The starting design is a 66-residue minibinder that lays two helices against a largely hydrophobic patch on the MD-2-related lipid-recognition domain-containing protein of Calicophoron daubneyi. All structures and binding effects described here are predicted by computation, and none is measured.

Target: MQAEKKTMTEFLILLLTAVTSQLTLASPVRFQDCGSSKGSLIEVHVDPCDSNPCTLYKGRQVTLKLVFNSKEHITDAKAVIHGIILGIPVPFPLEDARVCPNVEPACPLDPSVGKYTYTVSFPVKHAYPSIRLKVRVAIQNAEKENVICARLPVQISS

Starting design: QEEEEEGELSREERERYVEEFLAELRRRLRRVERRRGGGDEEEEEEEEEIRRFIREFQRRYRAYFQ

On the binder's first helix, Phe21 and Leu25 meet the target's strand residues Val90 and Ile85, while Leu22, Arg26 and Leu29 cover a target loop running from Ala127 to Ile131. On the second helix, Ile50, Arg51, Ile54, Arg55 and Tyr61 line up along the target's Ile85, Leu86, Ile88 and Pro91. Each round changes the current lead, initially this design.

Round 1 changes glycine 7 to glutamate, in a loop, and glutamate 42 to glutamine, on the second helix. Neither original residue has a lasting contact with the target. Predicted binding is essentially unchanged. The replacements make no steady contact either, and the starting design stays.

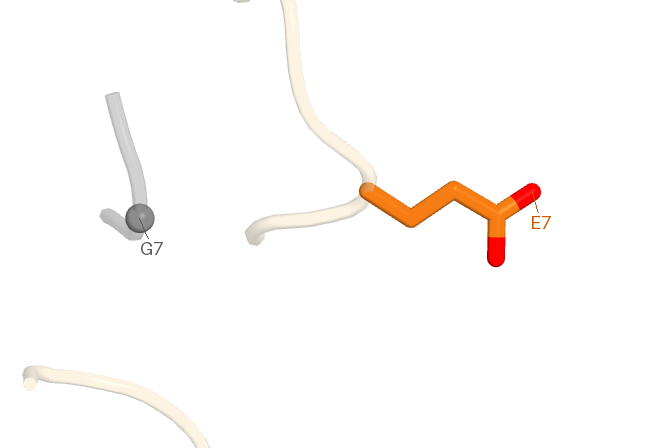
Glycine 7 to glutamate, with no target residue near enough to draw and the old binder overlaid on the new pose; close-ups show old side chains gray, new ones orange and target residues blue. Here and below, any dashes link polar atoms that lie close in one sampled model; the discussion ignores those that don't recur across predictions.

Round 2 changes arginine 14 to phenylalanine, on the first helix, and glutamine 66 to glycine, at the C-terminus. Neither holds on to the target beforehand. The variant scores below the current lead. It cannot be placed reliably, and the contacts do not show which change is responsible.

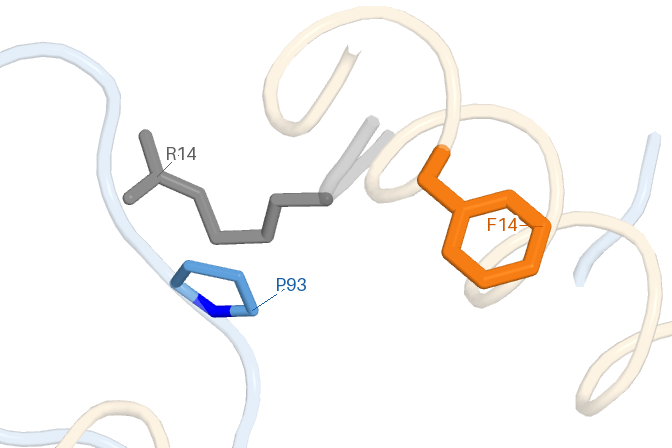
Arginine 14 to phenylalanine, overlaid on the earlier pose, with target Pro93.

Round 3 changes arginine 31 to glutamate, at a first-helix position outside the interface. Predicted affinity decreases, and the binding pose becomes uncertain. Reversing the charge might disturb the helix or longer-range electrostatics, but no contact explains it.

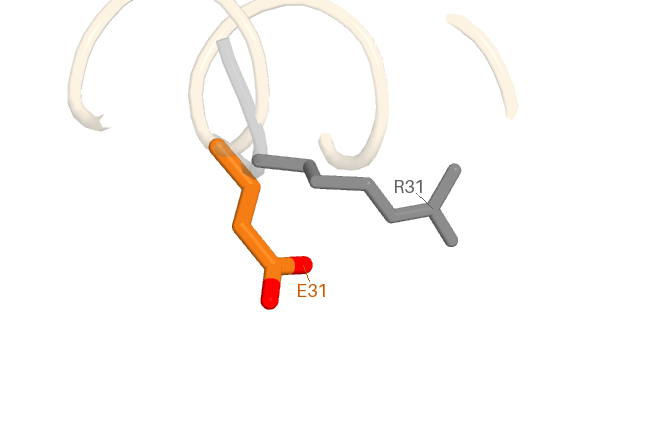
Arginine 31 to glutamate, overlaid on the earlier pose, with no target residue in range.

Round 4 changes leucine 22 to arginine. The leucine rests against the target's Ala127 and Tyr128. This variant is predicted to bind more weakly and has no dependable pose. A charged group is probably costly to bury against this nonpolar part of the loop.

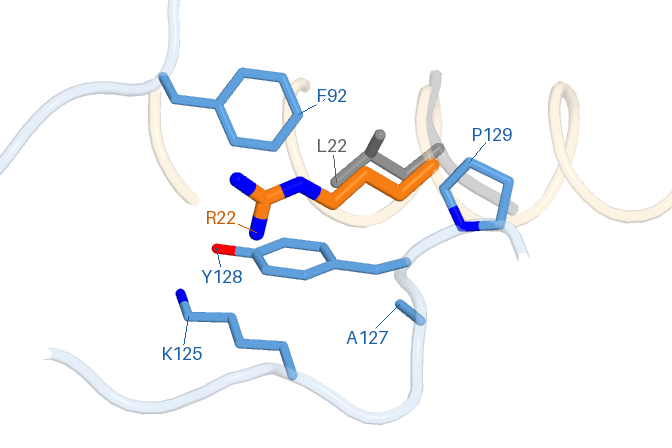
Leucine 22 to arginine, overlaid on the earlier pose, with target Phe92, Lys125, Ala127, Tyr128 and Pro129.

Round 5 changes alanine 23 to glycine, where the alanine only grazes the target's Ala127. The modelled interaction gets weaker, with no clear placement. Glycine favors helices much less than alanine does, so it may loosen the turn carrying the binder's Leu22 and Arg26.

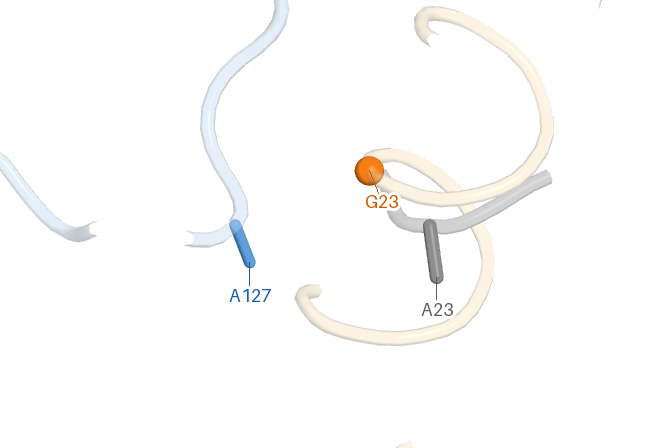
Alanine 23 to glycine, overlaid on the earlier pose, with target Ala127.

Round 6 changes leucine 22 to methionine and arginine 55 to tyrosine. The leucine lies against the target's Ala127 and Tyr128, and the arginine against its Ile88. Predicted affinity increases greatly, and both changes enter the current lead. Met22 contacts the target's Tyr128 and Pro129, Tyr55 keeps the Ile88 contact, and the binder's Phe57 now reaches target Val90. Flexible methionine may fit the loop better, and a ring may cover isoleucine better, but this round cannot divide the credit.

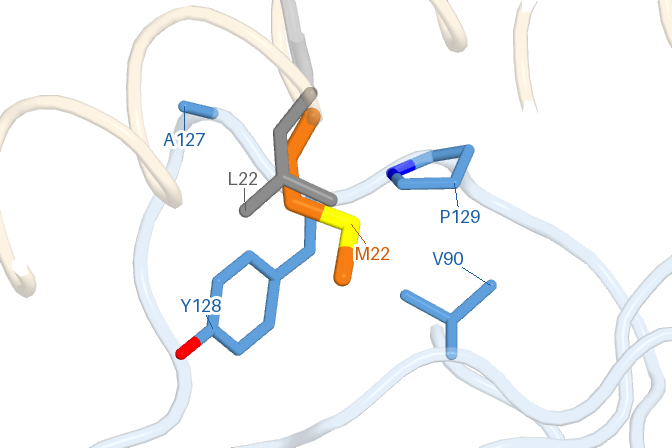
Leucine 22 to methionine, with target Val90, Ala127, Tyr128 and Pro129.

Round 7 changes isoleucine 50 to aspartate. The isoleucine sits against the target's Leu86. Predicted binding is sharply reduced. Asp50 hardly reaches that leucine, and the binder's Leu29 loses target Ile131, although Met22 gains target Ile85. A short, charged side chain is likely a poor partner for leucine.

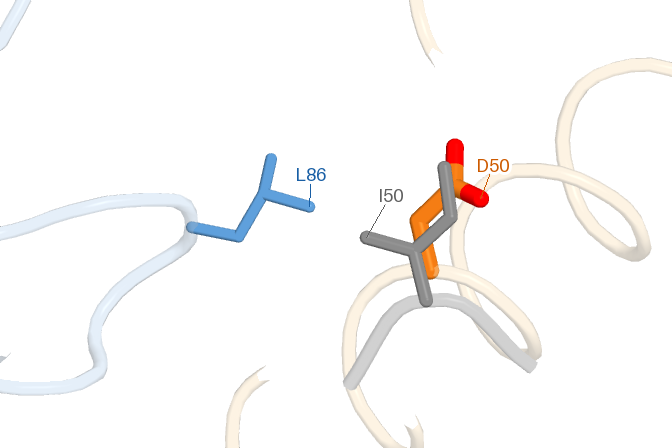
Isoleucine 50 to aspartate, with target Leu86.

Round 8 changes phenylalanine 57 to tryptophan, on the second helix. The phenylalanine spans the target's Val90 and Pro91. The variant scores below the current lead. Trp57 keeps only Pro91, and the binder's Arg14 loses a contact it had picked up with target Pro93. The double ring may be too bulky to settle against the strand.

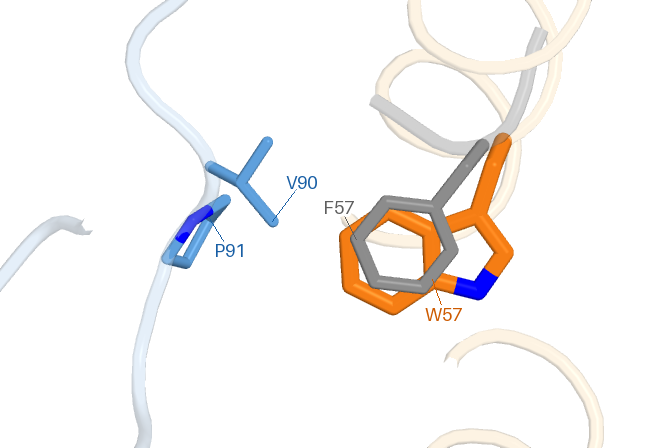
Phenylalanine 57 to tryptophan, with target Val90 and Pro91.

Round 9 changes glutamine 58 to methionine and tyrosine 61 to leucine. The glutamine hydrogen-bonds to the backbone of target Pro89, and the tyrosine leans on target Pro91. The modelled interaction gets much weaker, and no reliable pose emerges. Methionine cannot donate that hydrogen bond, and leucine offers proline no flat aromatic face. Either loss, or both, could be the cause.

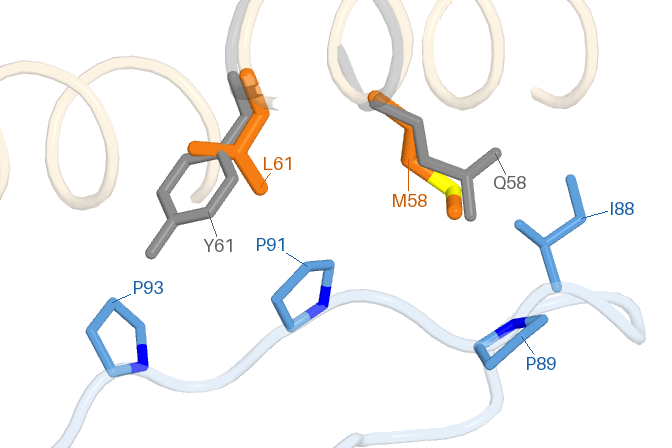
Glutamine 58 to methionine and tyrosine 61 to leucine, with target Ile88, Pro89, Pro91 and Pro93.

Round 10 changes arginine 51 to methionine. The arginine lies across the target's Leu86 and Ile88. Predicted affinity decreases steeply, leaving the placement unresolved. A hydrophobic replacement is therefore no sure gain beside hydrophobic partners. Arginine may cover them with its carbon chain while its charged tip stays in water or pairs with nearby binder glutamates.

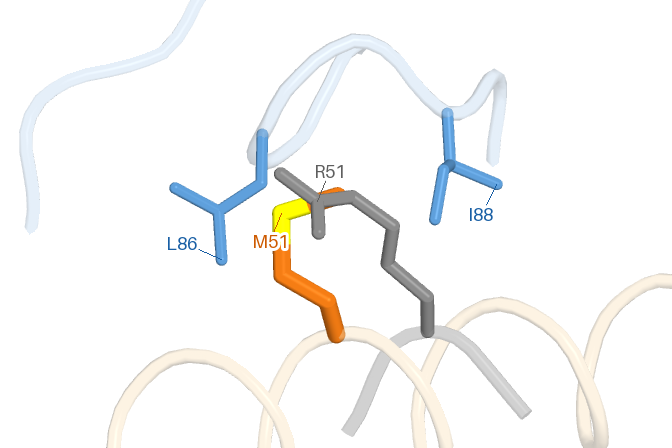
Arginine 51 to methionine, with target Leu86 and Ile88.

Round 11 changes arginine 51 to valine, replacing the same side chain over target Leu86 and Ile88. This design scores far below the current lead and also lacks a trustworthy pose. Valine is short and a poor helix former, but methionine is neither, so the shared problem is more likely the loss of arginine's reach and charge.

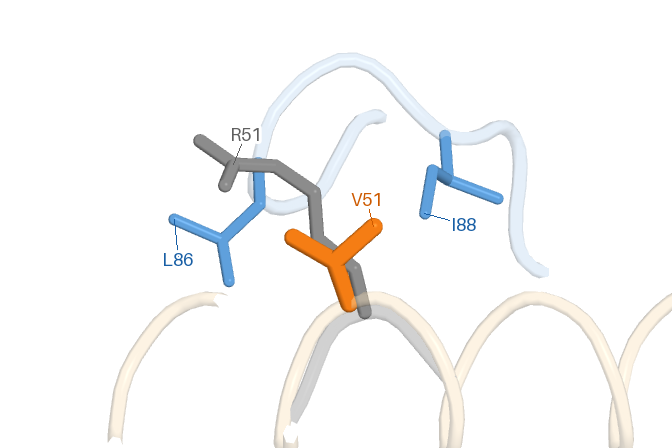
Arginine 51 to valine, with target Leu86 and Ile88.

Round 12 changes glutamine 58 to arginine, at the position that hydrogen-bonds to the backbone of target Pro89. The variant is predicted to bind more tightly and becomes the current lead. Arg58 preserves the bond and adds contact with the target's Ile88 and Pro91, so it probably helps by combining a donor with a longer nonpolar stem. The binder's Ile54 and Tyr61 gain target Val90 and Pro93 respectively, while its Arg14 and Met22 lose target Pro93 and Pro129.

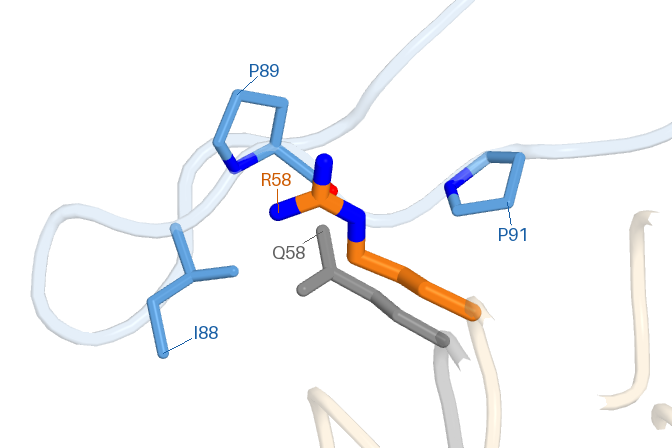
Glutamine 58 to arginine, with target Ile88, Pro89 and Pro91.

Round 13 changes glutamate 15 to isoleucine, at a first-helix position with no persistent target contact. Predicted binding is about the same, so the change is not kept. Ile15 does reach the target's Pro93 and Glu95, and the binder's Arg14 and Met22 gain contacts too. However, its Arg26, Leu29 and Ile54 each give one up, so the gains and losses may cancel.

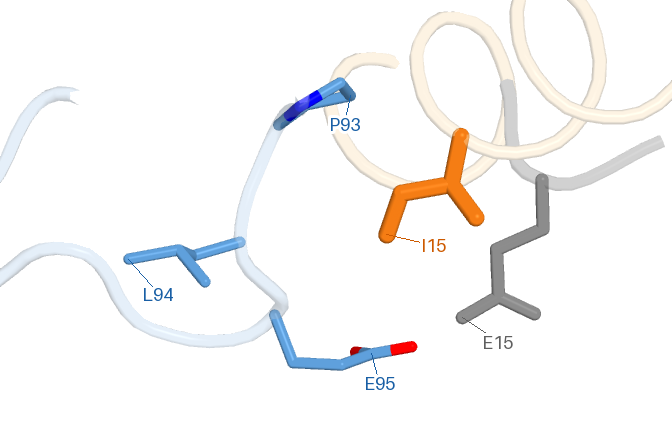
Glutamate 15 to isoleucine, with target Pro93, Leu94 and Glu95.

Round 14 changes methionine 22 to leucine, restoring the original residue. The methionine currently sits against target Tyr128. Predicted affinity decreases markedly. Leu22 still meets Tyr128, but the binder's Ile54 loses target Val90. Branched leucine may seat the helices less well, which suggests that methionine contributed to the gain in round 6.

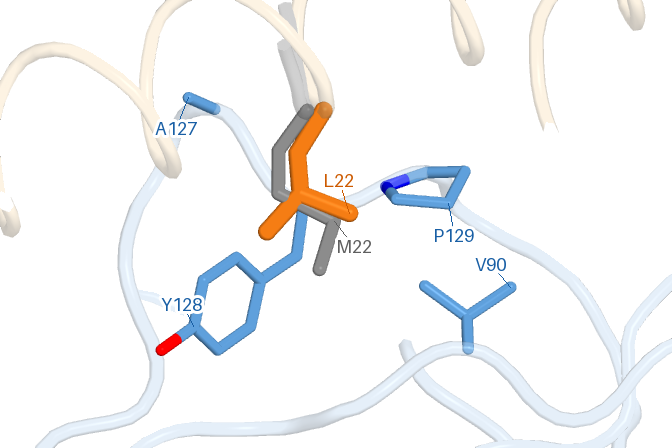
Methionine 22 to leucine, with target Val90, Ala127, Tyr128 and Pro129.

Round 15 changes arginine 14 to phenylalanine, this time alone. The arginine has no stable target contact in the current lead. Predicted binding is improved, and the change is carried forward. Phe14 makes no steady contact either. The binder's Leu29 gains target Leu86, while its Glu19 loses a salt bridge to target Lys125. The benefit may be indirect, and the different result in round 2 could reflect the accompanying glycine or the earlier background.

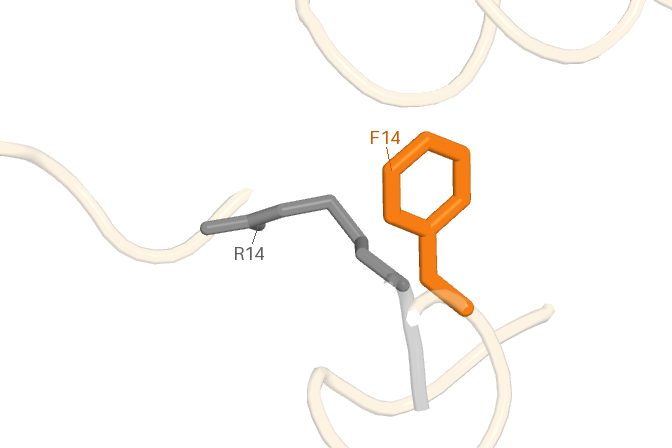
Arginine 14 to phenylalanine, with no target residue near enough to show.

Round 16 changes phenylalanine 57 to tyrosine. The phenylalanine covers the target's Val90 and Pro91. The modelled interaction gets stronger, making this the current lead. Tyr57 retains both contacts and adds a hydrogen bond to the backbone of Pro91. Unlike tryptophan, it keeps the same ring, and the added hydroxyl is the likely source of the gain.

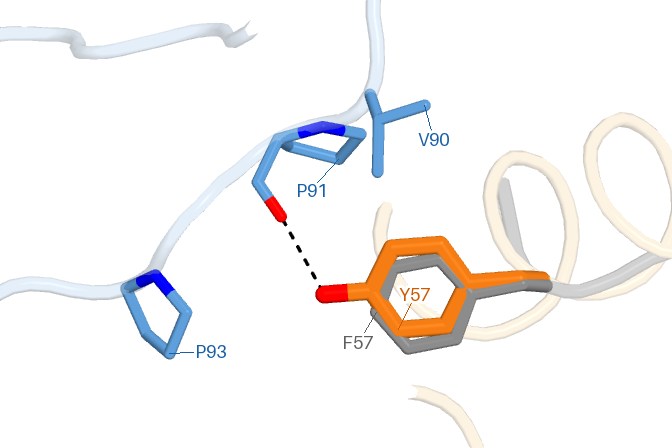
Phenylalanine 57 to tyrosine, with target Val90, Pro91 and Pro93.

Round 17 changes phenylalanine 14 to serine. By now the ring just brushes target Pro93. The variant is predicted to bind more weakly. Ser14 makes no lasting contact, though so light a touch hardly explains the drop. Since phenylalanine also outscored arginine, it may support the binder's own structure.

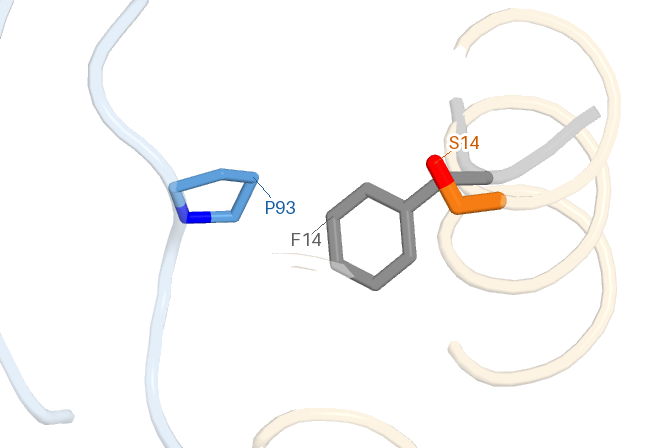
Phenylalanine 14 to serine, with target Pro93.

Round 18 changes glutamate 15 to isoleucine and methionine 22 to leucine. The glutamate is free of steady contacts, while the methionine now nestles against the target's Phe92, Ala127 and Tyr128. Predicted binding is greatly reduced, and the pose is uncertain. Earlier rounds make leucine the likelier cause.

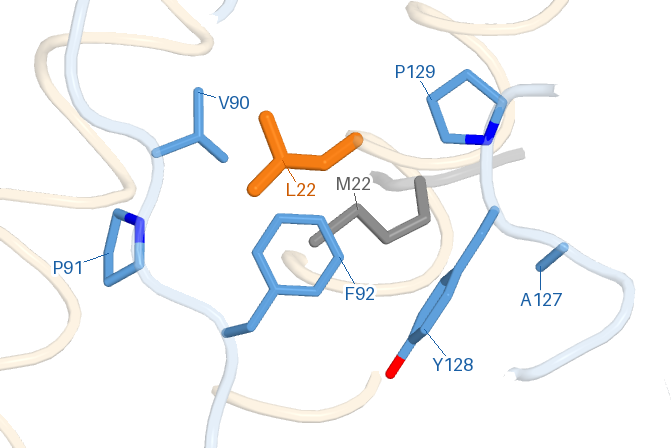
Methionine 22 to leucine, overlaid on the earlier pose, with target Val90, Pro91, Phe92, Ala127, Tyr128 and Pro129.

Round 19 changes methionine 22 to leucine alone, at the same site against target Phe92, Ala127 and Tyr128. It scores far below the current lead, again without a credible pose. Leucine is thus enough for a large predicted loss, probably because it cannot follow this surface as an unbranched chain can.

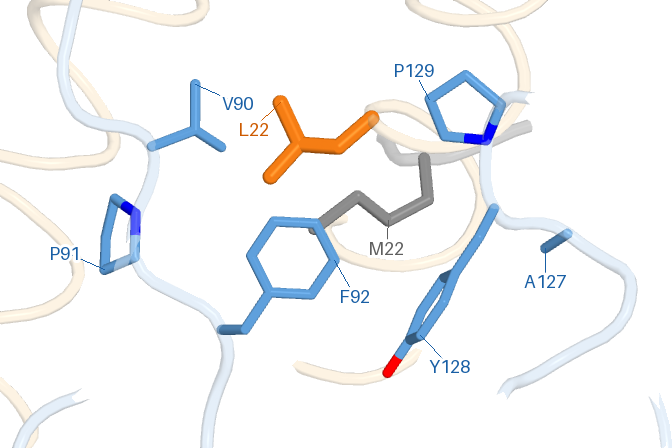
Methionine 22 to leucine as a single change, overlaid on the earlier pose, with target Val90, Pro91, Phe92, Ala127, Tyr128 and Pro129.

The best design overall comes from round 16 and carries Phe14, Met22, Tyr55, Tyr57 and Arg58. It is predicted to bind far more tightly than the start, with a confidently modelled interface.

Final design: QEEEEEGELSREEFERYVEEFMAELRRRLRRVERRRGGGDEEEEEEEEEIRRFIYEYRRRYRAYFQ

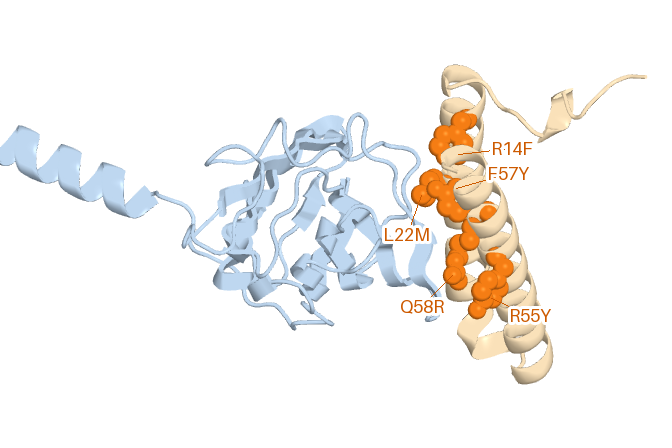
The final complex, with the target pale blue, the binder pale orange and side chains that differ from the start as orange spheres.

For this target, the predictions favor nonpolar coverage of the stretch from Ile85 to Pro93 and the loop around Tyr128, together with hydrogen bonds to exposed backbone. On the binder's first helix, that means flexible methionine at 22, flanked by Val18, Phe21 and Leu29. The binder's Arg26, never varied, bonds to the backbone of target His126 despite sitting near the like charge of target Lys58. Phenylalanine is preferred at binder position 14, for unclear reasons.

On the second helix, the predictions favor hydrophobic Ile50 and long, charged Arg51 over the target's Leu86, with Tyr57 and Arg58 each combining surface contact with a bond to the backbone of target Pro91 and Pro89 respectively. The binder's Ile54, Tyr55 and Tyr61 complete this face, though none is tested alone. The changes to avoid, going by the predictions, are leucine or arginine at 22, glycine at 23, glutamate at 31, aspartate at 50, methionine or valine at 51, tryptophan at 57, serine at 14, and methionine at 58 combined with leucine at 61.